Engineer: The starting design is an 80-residue minibinder against an FMN-dependent NADH:quinone oxidoreductase from a Gammaproteobacteria bacterium.

Target: MTNLLYINASPRGDLSAANQAALIFTGALADSVQVNRLDLFEAKLPEVTLEITAAKMKFAMGLDLDEEEARQWTAITSLVRQFVEADGYLFTIPMWNFSIPYKLKQYIDLITHPGLTFTSDENGPRGLASGRATLIYSRGGDYSPKDGKPDPFDFQSPYMNAWTRLVGLDPVSEVPVQKTMAGPDALNETLHAQKSQLTALAKEMG

Starting binder: GLTEEQKRLLRQFRFLKKKAKNLPEEGKQVFVIILVKQLLKAGFTKEEMMEVFKELLDDSPELMKLFEEMYERYKKRFAR

A model of the two together, with the target as the first chain:
């Protein structure tokens, strides 16, 4: 049984273009693939506080945690276990202010830690997670490269590529669903254009 | 014999274990999952992995059971 972790970073449910594209992906999955969905706006993620920061520091140094630090640490390690035990990943990520939604950044900040999701040696960082990732972006405008040059206002793709590489996800495929604010015909056109790629990527999961 | 990459990986795991003395149960489970995945990726045999597991983890039937479950699950993922 293949475990796919579906990380949804949109609070909009079925109104999200990225989640609509994800339905094409999940509809094409083999029956042997189990989908475990994590809705980041519903997940009650711990806030990054002094206690969380202290717990991470004490873990790195091998020091004892107090009661509140231990409680916070359990929440973090539960999220880390869910992440590292997955065989593959599906992300639905609206572009917010050129970048990613704050709840996705919160999730990333909670689980990204030396000794948990990456480690380092004299040869540099090594990701401790593994598996292929499909990143479905939804964007109101069009951030496609022009003349082979990346759009200077796309901070979503470079950030996600850096982070997924750090934690060891490979290969990483990006599926932009753009012009989502240009009306229902434009949305349907961009979803239709991505259908073949989404179907092929889903079949590679399992 | 172990390759140089395998030796480096073991040093990293020994270092991580020494520093994580107050791991909660979930943290120990995460360590086992990571260990199995990384040792398989690095080409350790099951026998070698068992020796590493016994070195890095105390006598814990629960963690040994998790090790065996993750080994069986992940050996197919890293086979070509």
């Amino acid at each position: 049984m293949t475990n796919l972790l579906y990380i949804n970073a949109s609070p909009r449910g079925d109104l999200s273009a990225a989640n609509q594209a994800a339905l094409i992906f999940t509809g094409a999955l083999a029956d042997s693939v189990q989908v475990n969905r994590l809705d980041l706006f519903e997940a009650k993620l711990p806030e990054v506080t002094l206690e969380i920061t202290a717990a991470k520091m004490k873990f790195a140094m091998g020091l004892d945690l107090d009661e509140e630090e231990a409680r916070q640490w359990t929440a973090i390690t539960s999220l880390v276990r869910q992440f590292v035990e997955a065989d593959g990943y599906l992300f639905t990520i609206p572009m917010w202010n050129f970048s990613i939604p704050y709840k996705l950044k919160q999730y990333i900040d909670l689980i990204t830690h030396p000794g948990l999701t990456f480690t380092s040696d004299e040869n540099g960082p090594r990701g401790l997670a593994s598996g292929r990732a499909t990143l479905i972006y939804s964007r109101g405008g069009d951030y496609s490269p022009k003349d082979g040059k990346p759009d200077p206002f796309d901070f979503q793709s470079p950030y996600m590529n850096a982070w997924t590489r750090l934690v060891g996800l490979d290969p990483v495929s990006e599926v932009p669903v753009q012009k989502t604010m240009a009306g229902p015909d434009a949305l349907n056109e961009t979803l239709h254009a991505q259908k073949s790629q989404l179907t092929a990527l889903a079949k590679e999961m399992g | 014999g172990l390759t140089e990459e395998q030796k480096r990986l073991l040093r990293q795991f020994r270092f991580l274990k020494k520093k994580a003395k107050n791991l909660p149960e979930e943290g120990k489970q995460v360590f086992v999952i990571i260990l199995v995945k990384q040792l398989l990726k690095a080409g350790f045999t099951k026998e070698e992995m068992m020796e590493v597991f016994k070195e890095l983890l105390d006598d814990s039937p629960e963690l040994m059971k998790l090790f065996e479950e993750m080994y069986e699950r992940y050996k197919k993922r890293f086979a070509r």

How does it sit?

Analyst: The binder's first helix runs along the target's Gly115 to Arg126 stretch, and Leu23 and Pro24 in the following loop rest on target Phe59 and Trp73. From the second helix, Val30, Ile33 and Ile34 cover a patch around target Val80, Val84 and Leu128, while Lys37 hydrogen-bonds to the target backbone. From the fourth, Arg73 and Arg77 pair with target Asp87.

These structures and all the binding changes are computed, not measured, and reflect how a prediction rates each variant's interface. Every mutation is in the binder, and each variant is compared with the reference, the best design so far.

Engineer: What do Leu9Met, Arg11Leu, Leu23Glu and Arg77Glu do together?

Analyst: They are predicted to impair binding, and the binder cannot be placed reliably. Arg11 and Arg77 normally form salt bridges with target Glu122 and Asp87, and Leu23 lies against target Phe59. Putting an acid near that aspartate could be costly, but no single mutation can be blamed.

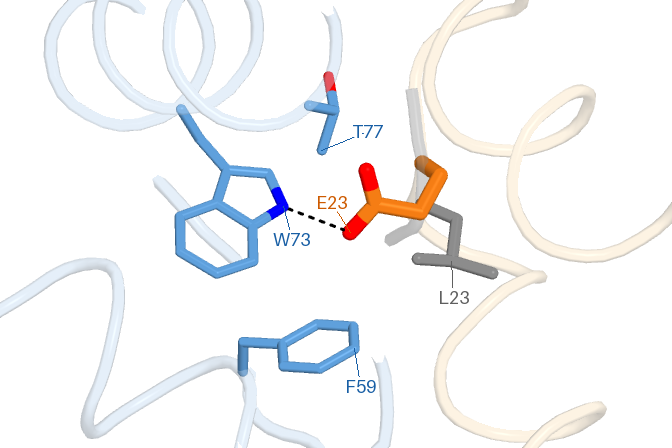
Leu23Glu is shown with the old side chain in gray, the new in orange, and target Phe59, Trp73 and Thr77 in blue. Throughout, dashed lines are the polar contacts of just the one model drawn; the description keeps to bonds found in a majority of the models.

Engineer: And Leu23Gln alone?

Analyst: It comes out far ahead in the prediction and becomes the reference. Where leucine leans on target Phe59, glutamine hydrogen-bonds to target Trp73. A neutral amide may suit this loop better than a bulky hydrophobic group, though contacts also shift elsewhere, with binder Arg8 gaining a salt bridge to target Asp121.

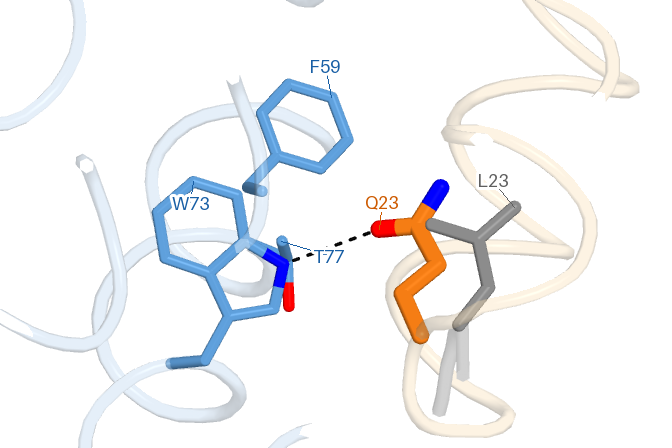
Leu23Gln is shown beside target Phe59, Trp73 and Thr77.

Engineer: How about Arg8Asn, Asn22Asp, Lys37Arg and Arg77Leu?

Analyst: That set is predicted to be very damaging. The binder gives up Arg8's salt bridge to target Asp121, Asn22's hydrogen bond to target Gly62, and Arg77's bonds to target Met1, Thr2 and Asp87. Binder Arg37 keeps lysine's backbone bonds and adds target Asp87 and Ser130, so extra contacts at one position do not guarantee a better interface.

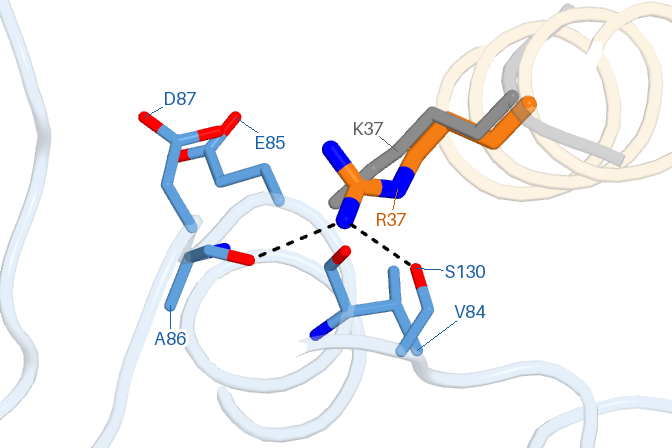
Lys37Arg is shown with target Val84, Ala86, Asp87 and Ser130.

Engineer: What about Lys37Phe with Arg77Ser?

Analyst: The pair is expected to hurt badly, and no dependable pose emerges. Phenylalanine cannot donate lysine's hydrogen bonds to the backbone of target Val84 and Ala86, and serine cannot replace arginine's salt bridge to target Asp87. Either loss could matter.

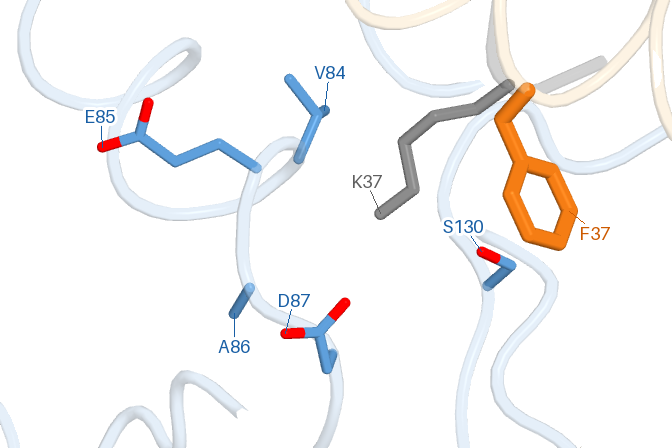
Lys37Phe appears alongside target Val84, Ala86, Asp87 and Ser130.

Engineer: What does Phe78Trp do?

Analyst: It is predicted to be tolerated, with no real gain, so the reference stands. Either ring, at the end of the binder's fourth helix, only grazes target Ser130.

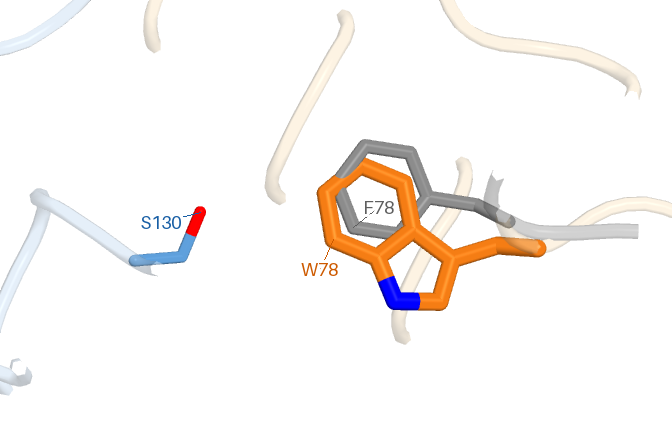
Phe78Trp is shown near target Ser130.

Engineer: And Leu66Phe together with Phe78Trp?

Analyst: This is predicted to improve binding, and both are carried forward. Binder Trp78 now hydrogen-bonds to target Asp87 and settles against Ser130 and Gly131 there. Binder Phe66, like the leucine, hardly reaches target Arg81. Since tryptophan alone changes little, Phe66 may act indirectly, perhaps by adjusting how the fourth helix sits.

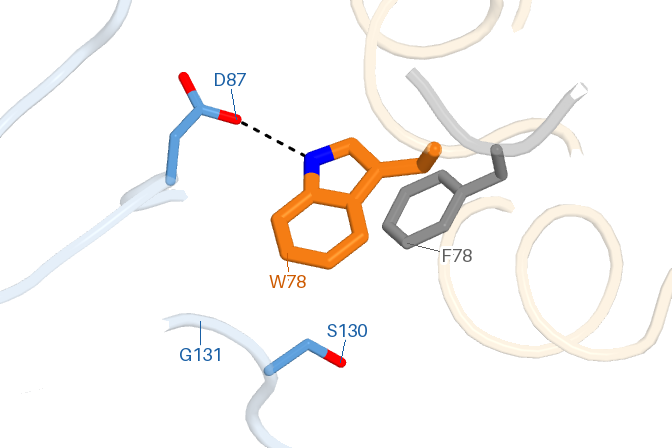
Phe78Trp is shown with target Asp87, Ser130 and Gly131.

Engineer: How does Asn22Lys fare?

Analyst: It comes out level in the prediction and is not kept. At the end of the first helix, a backbone hydrogen bond to target Gly62 gives way to a salt bridge with target Asp64, plausibly an even trade.

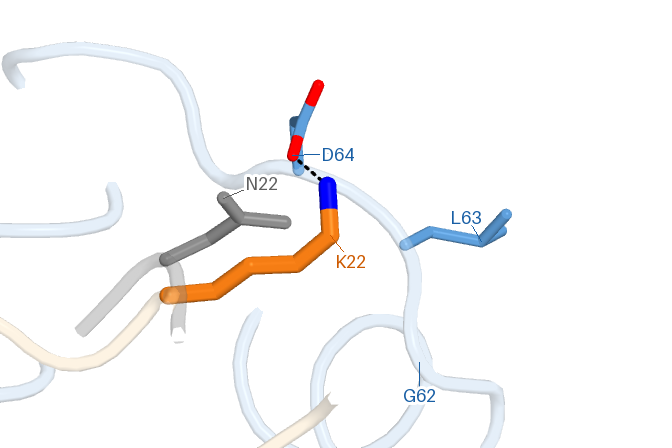
Asn22Lys appears beside target Gly62, Leu63 and Asp64.

Engineer: What if Gln12Ile accompanies Asn22Lys?

Analyst: Predicted binding again stays about the same, and the reference holds. Binder Gln12 hydrogen-bonds to target Asp121 and Arg126, which isoleucine merely brushes. Binder Lys22 engages both Gly62 and Asp64 on the target, possibly offsetting that loss.

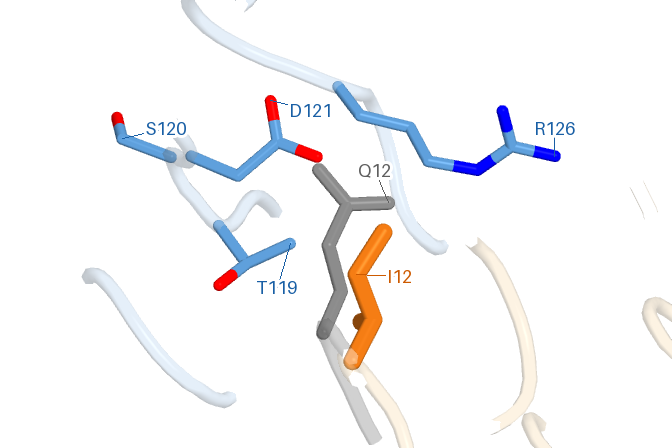
Gln12Ile is shown with target Thr119, Asp121 and Arg126.

Engineer: What comes of Leu16Ile, Gln23Ala, Glu26Arg and Ile34Val?

Analyst: Together they are predicted to be tolerated, but are not adopted. Binder Ile16 and Val34 preserve their predecessors' packing. Alanine loses the hydrogen bond to target Trp73, while binder Arg26 gains one to target Ser78, despite approaching the target's positive Arg81. So glutamine's bond seems either dispensable or compensated for here.

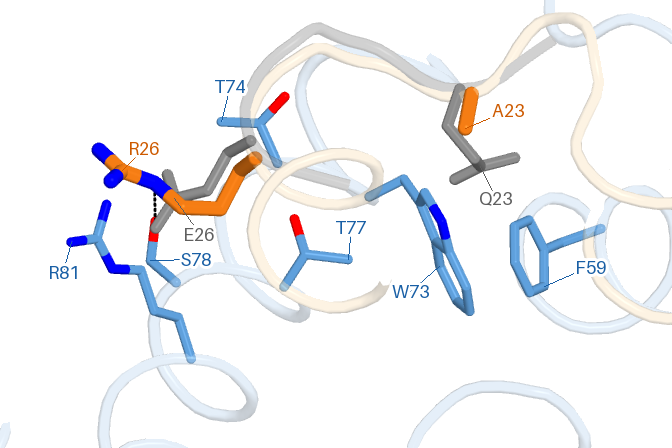
Glu26Arg and Gln23Ala are shown with target Phe59, Trp73, Ser78 and Arg81.

Engineer: And Gln23Phe with Glu26Asn?

Analyst: That variant comes out behind in the prediction. Phenylalanine keeps contact with target Phe59 but loses target Trp73, while asparagine hydrogen-bonds to target Thr74 and Thr77. A large hydrophobic residue may fit binder position 23 poorly, as with leucine, though removing the charge at 26 could also contribute.

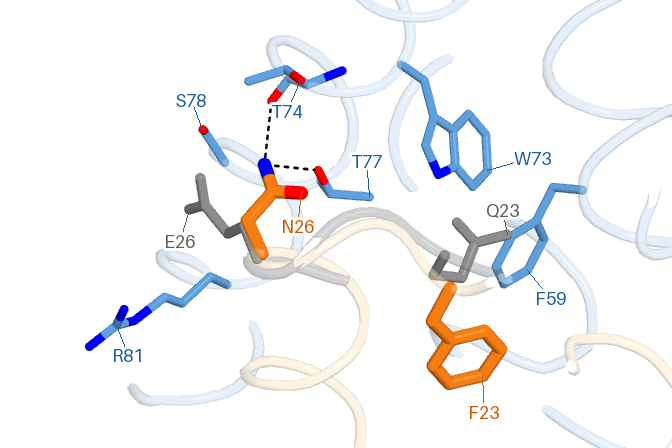
Glu26Asn and Gln23Phe appear with target Phe59, Trp73, Thr74 and Thr77.

Engineer: How about Gln12Ile, Asn22Lys, Gln29Lys and Phe53Ala?

Analyst: The combination is predicted to be advantageous, and all four enter the reference. Binder Ile12 lies against target Asp121 and Arg126, and binder Lys22 pairs with target Asp64. Those two mutations are neutral as a pair, which suggests a role for Gln29Lys or Phe53Ala. The contacts do not explain it: binder Lys29 replaces a hydrogen bond to target Arg81 with a nearby like charge, and position 53, in the third helix, has no lasting target contact before or after.

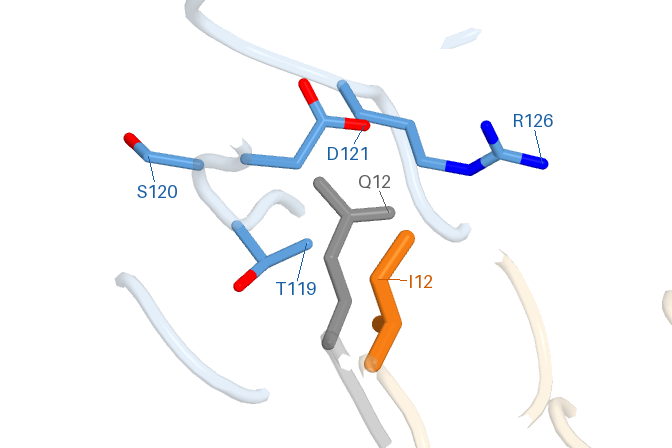
Gln12Ile appears beside target Thr119, Ser120, Asp121 and Arg126.

Engineer: What does Arg8Lys do?

Analyst: It is expected to make little difference, so arginine stays. This first-helix position shifts from target Glu122 to neighboring Asp121, keeping a positive side chain by the same acidic loop.

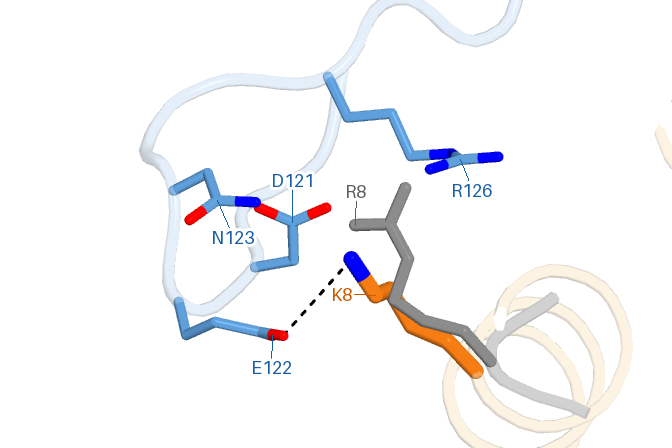
Arg8Lys is shown with target Asp121, Glu122 and Arg126.

Engineer: And Pro24Leu, Glu26Asp, Lys37Val and Phe66Glu?

Analyst: They are predicted to impair binding severely, leaving the binder's placement uncertain. In the reference, Pro24 nestles against target Leu65 and Trp73, Glu26 pairs with target Arg81, and Lys37 bonds to the target backbone, which valine's side chain cannot do. Glutamate at 66 might also disturb the binder's own packing. These effects cannot be separated.

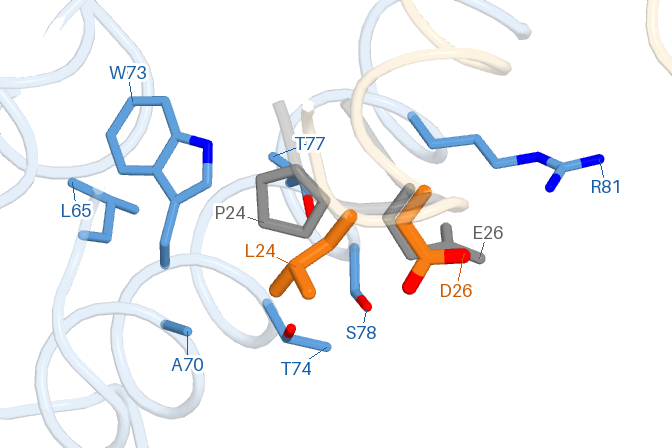
Glu26Asp and Pro24Leu are shown with target Leu65, Trp73, Thr77 and Arg81.

Engineer: What about Lys41Asn with Arg77Phe?

Analyst: It falls far behind in the prediction. Binder position 41 loses only a glancing contact with target Ser130. Binder Phe77 still meets target Asp87, but lacks arginine's charge and its hydrogen bond to target Met205, and binder Trp78 loses its hold on that aspartate. Disruption of this polar cluster is a plausible cause, though neither mutation is isolated.

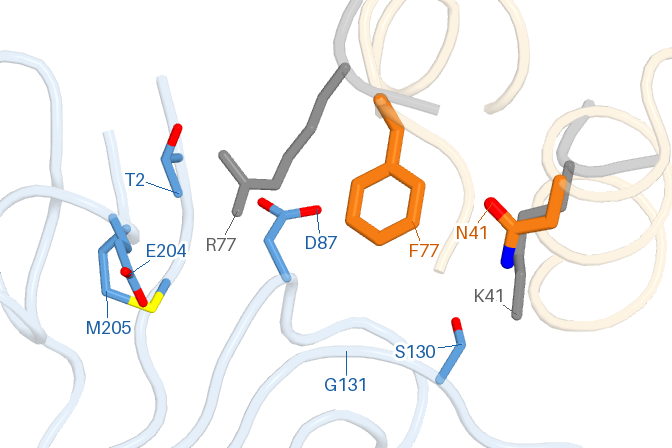
Arg77Phe and Lys41Asn appear with target Asp87, Ser130 and Met205.

Engineer: How do Ile12Phe and Arg73Val fare?

Analyst: They are expected to hurt. Phenylalanine rests on target Thr119 and Leu128 in place of Asp121 and Arg126, and valine forfeits the fourth helix's salt bridge to target Glu85. The bulkier ring, the lost charge pair or both may be responsible.

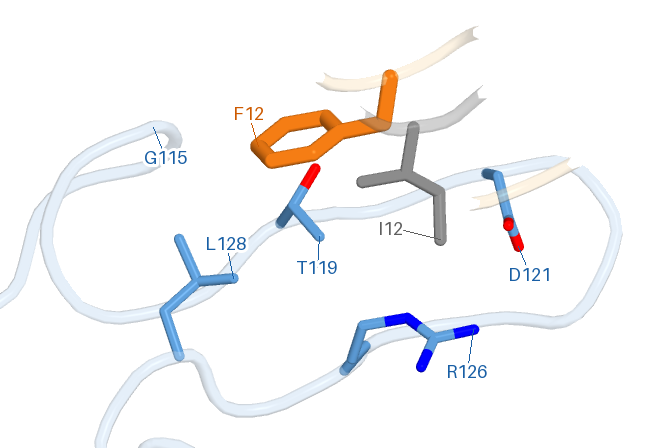
Ile12Phe is shown among target Thr119, Asp121, Arg126 and Leu128.

Engineer: And Tyr74Lys?

Analyst: The prediction is essentially unchanged, and tyrosine stays. Lysine preserves the hydrogen bond to the backbone of target Glu85 and exchanges ring packing for a salt bridge with target Asp87, apparently a fair swap.

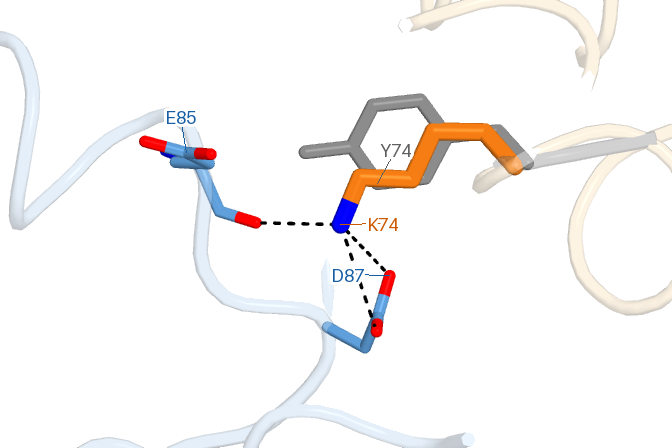
Tyr74Lys appears beside target Glu85 and Asp87.

Engineer: What does Arg11Lys do?

Analyst: It is predicted to be tolerated, without displacing the reference. The salt bridge from the first helix to target Glu122 disappears, suggesting that this pairing contributes little.

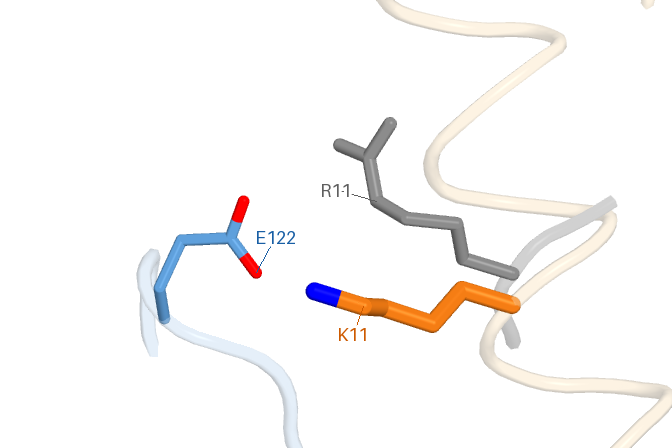
Arg11Lys is shown near target Glu122.

Engineer: Which design is best overall?

Analyst: The current reference, which comes out far ahead of the start in the prediction and has a confidently modelled interface.

Its sequence is: GLTEEQKRLLRIFRFLKKKAKKQPEEGKKVFVIILVKQLLKAGFTKEEMMEVAKELLDDSPELMKFFEEMYERYKKRWAR

It carries Gln12Ile, Asn22Lys, Leu23Gln, Gln29Lys, Phe53Ala, Leu66Phe and Phe78Trp.

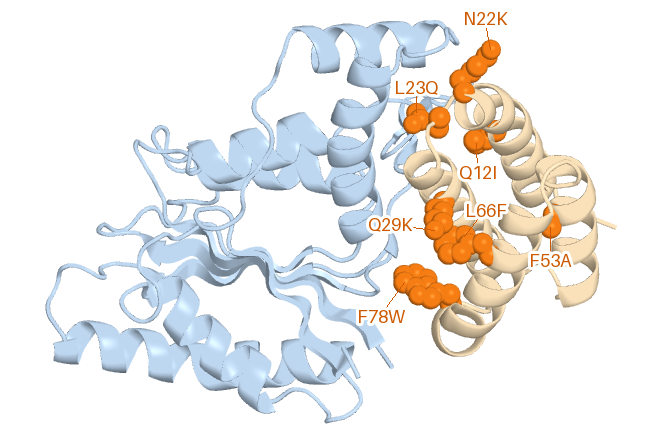
The whole final complex shows the target in pale blue, the binder in pale orange, and side chains that differ from the start as orange spheres.

Engineer: So what does this target want from a binder?

Analyst: The predictions favor a hydrophobic center with polar anchors around it. Aliphatic residues at binder positions 30, 33 and 34 cover target Val80, Val84 and Leu128. Beside them, binder Lys37 bonds to the target backbone, while binder Arg73, Arg77 and a hydrogen-bond donor at 74 face target Glu85 and Asp87. Binder Trp78 joins that cluster when paired with Phe66. Near target Phe59 and Trp73, glutamine at binder position 23 gives the only gain traceable to a lone mutation, although alanine is tolerated in one combination.

The predictions argue against bulky hydrophobic residues at 23, and against replacing binder Lys37 or Arg77. Every variant that changes either of those two falls behind, though always with other mutations present. There is more freedom at binder positions 8, 11, 22 and 74, where lysine leaves predicted binding about the same.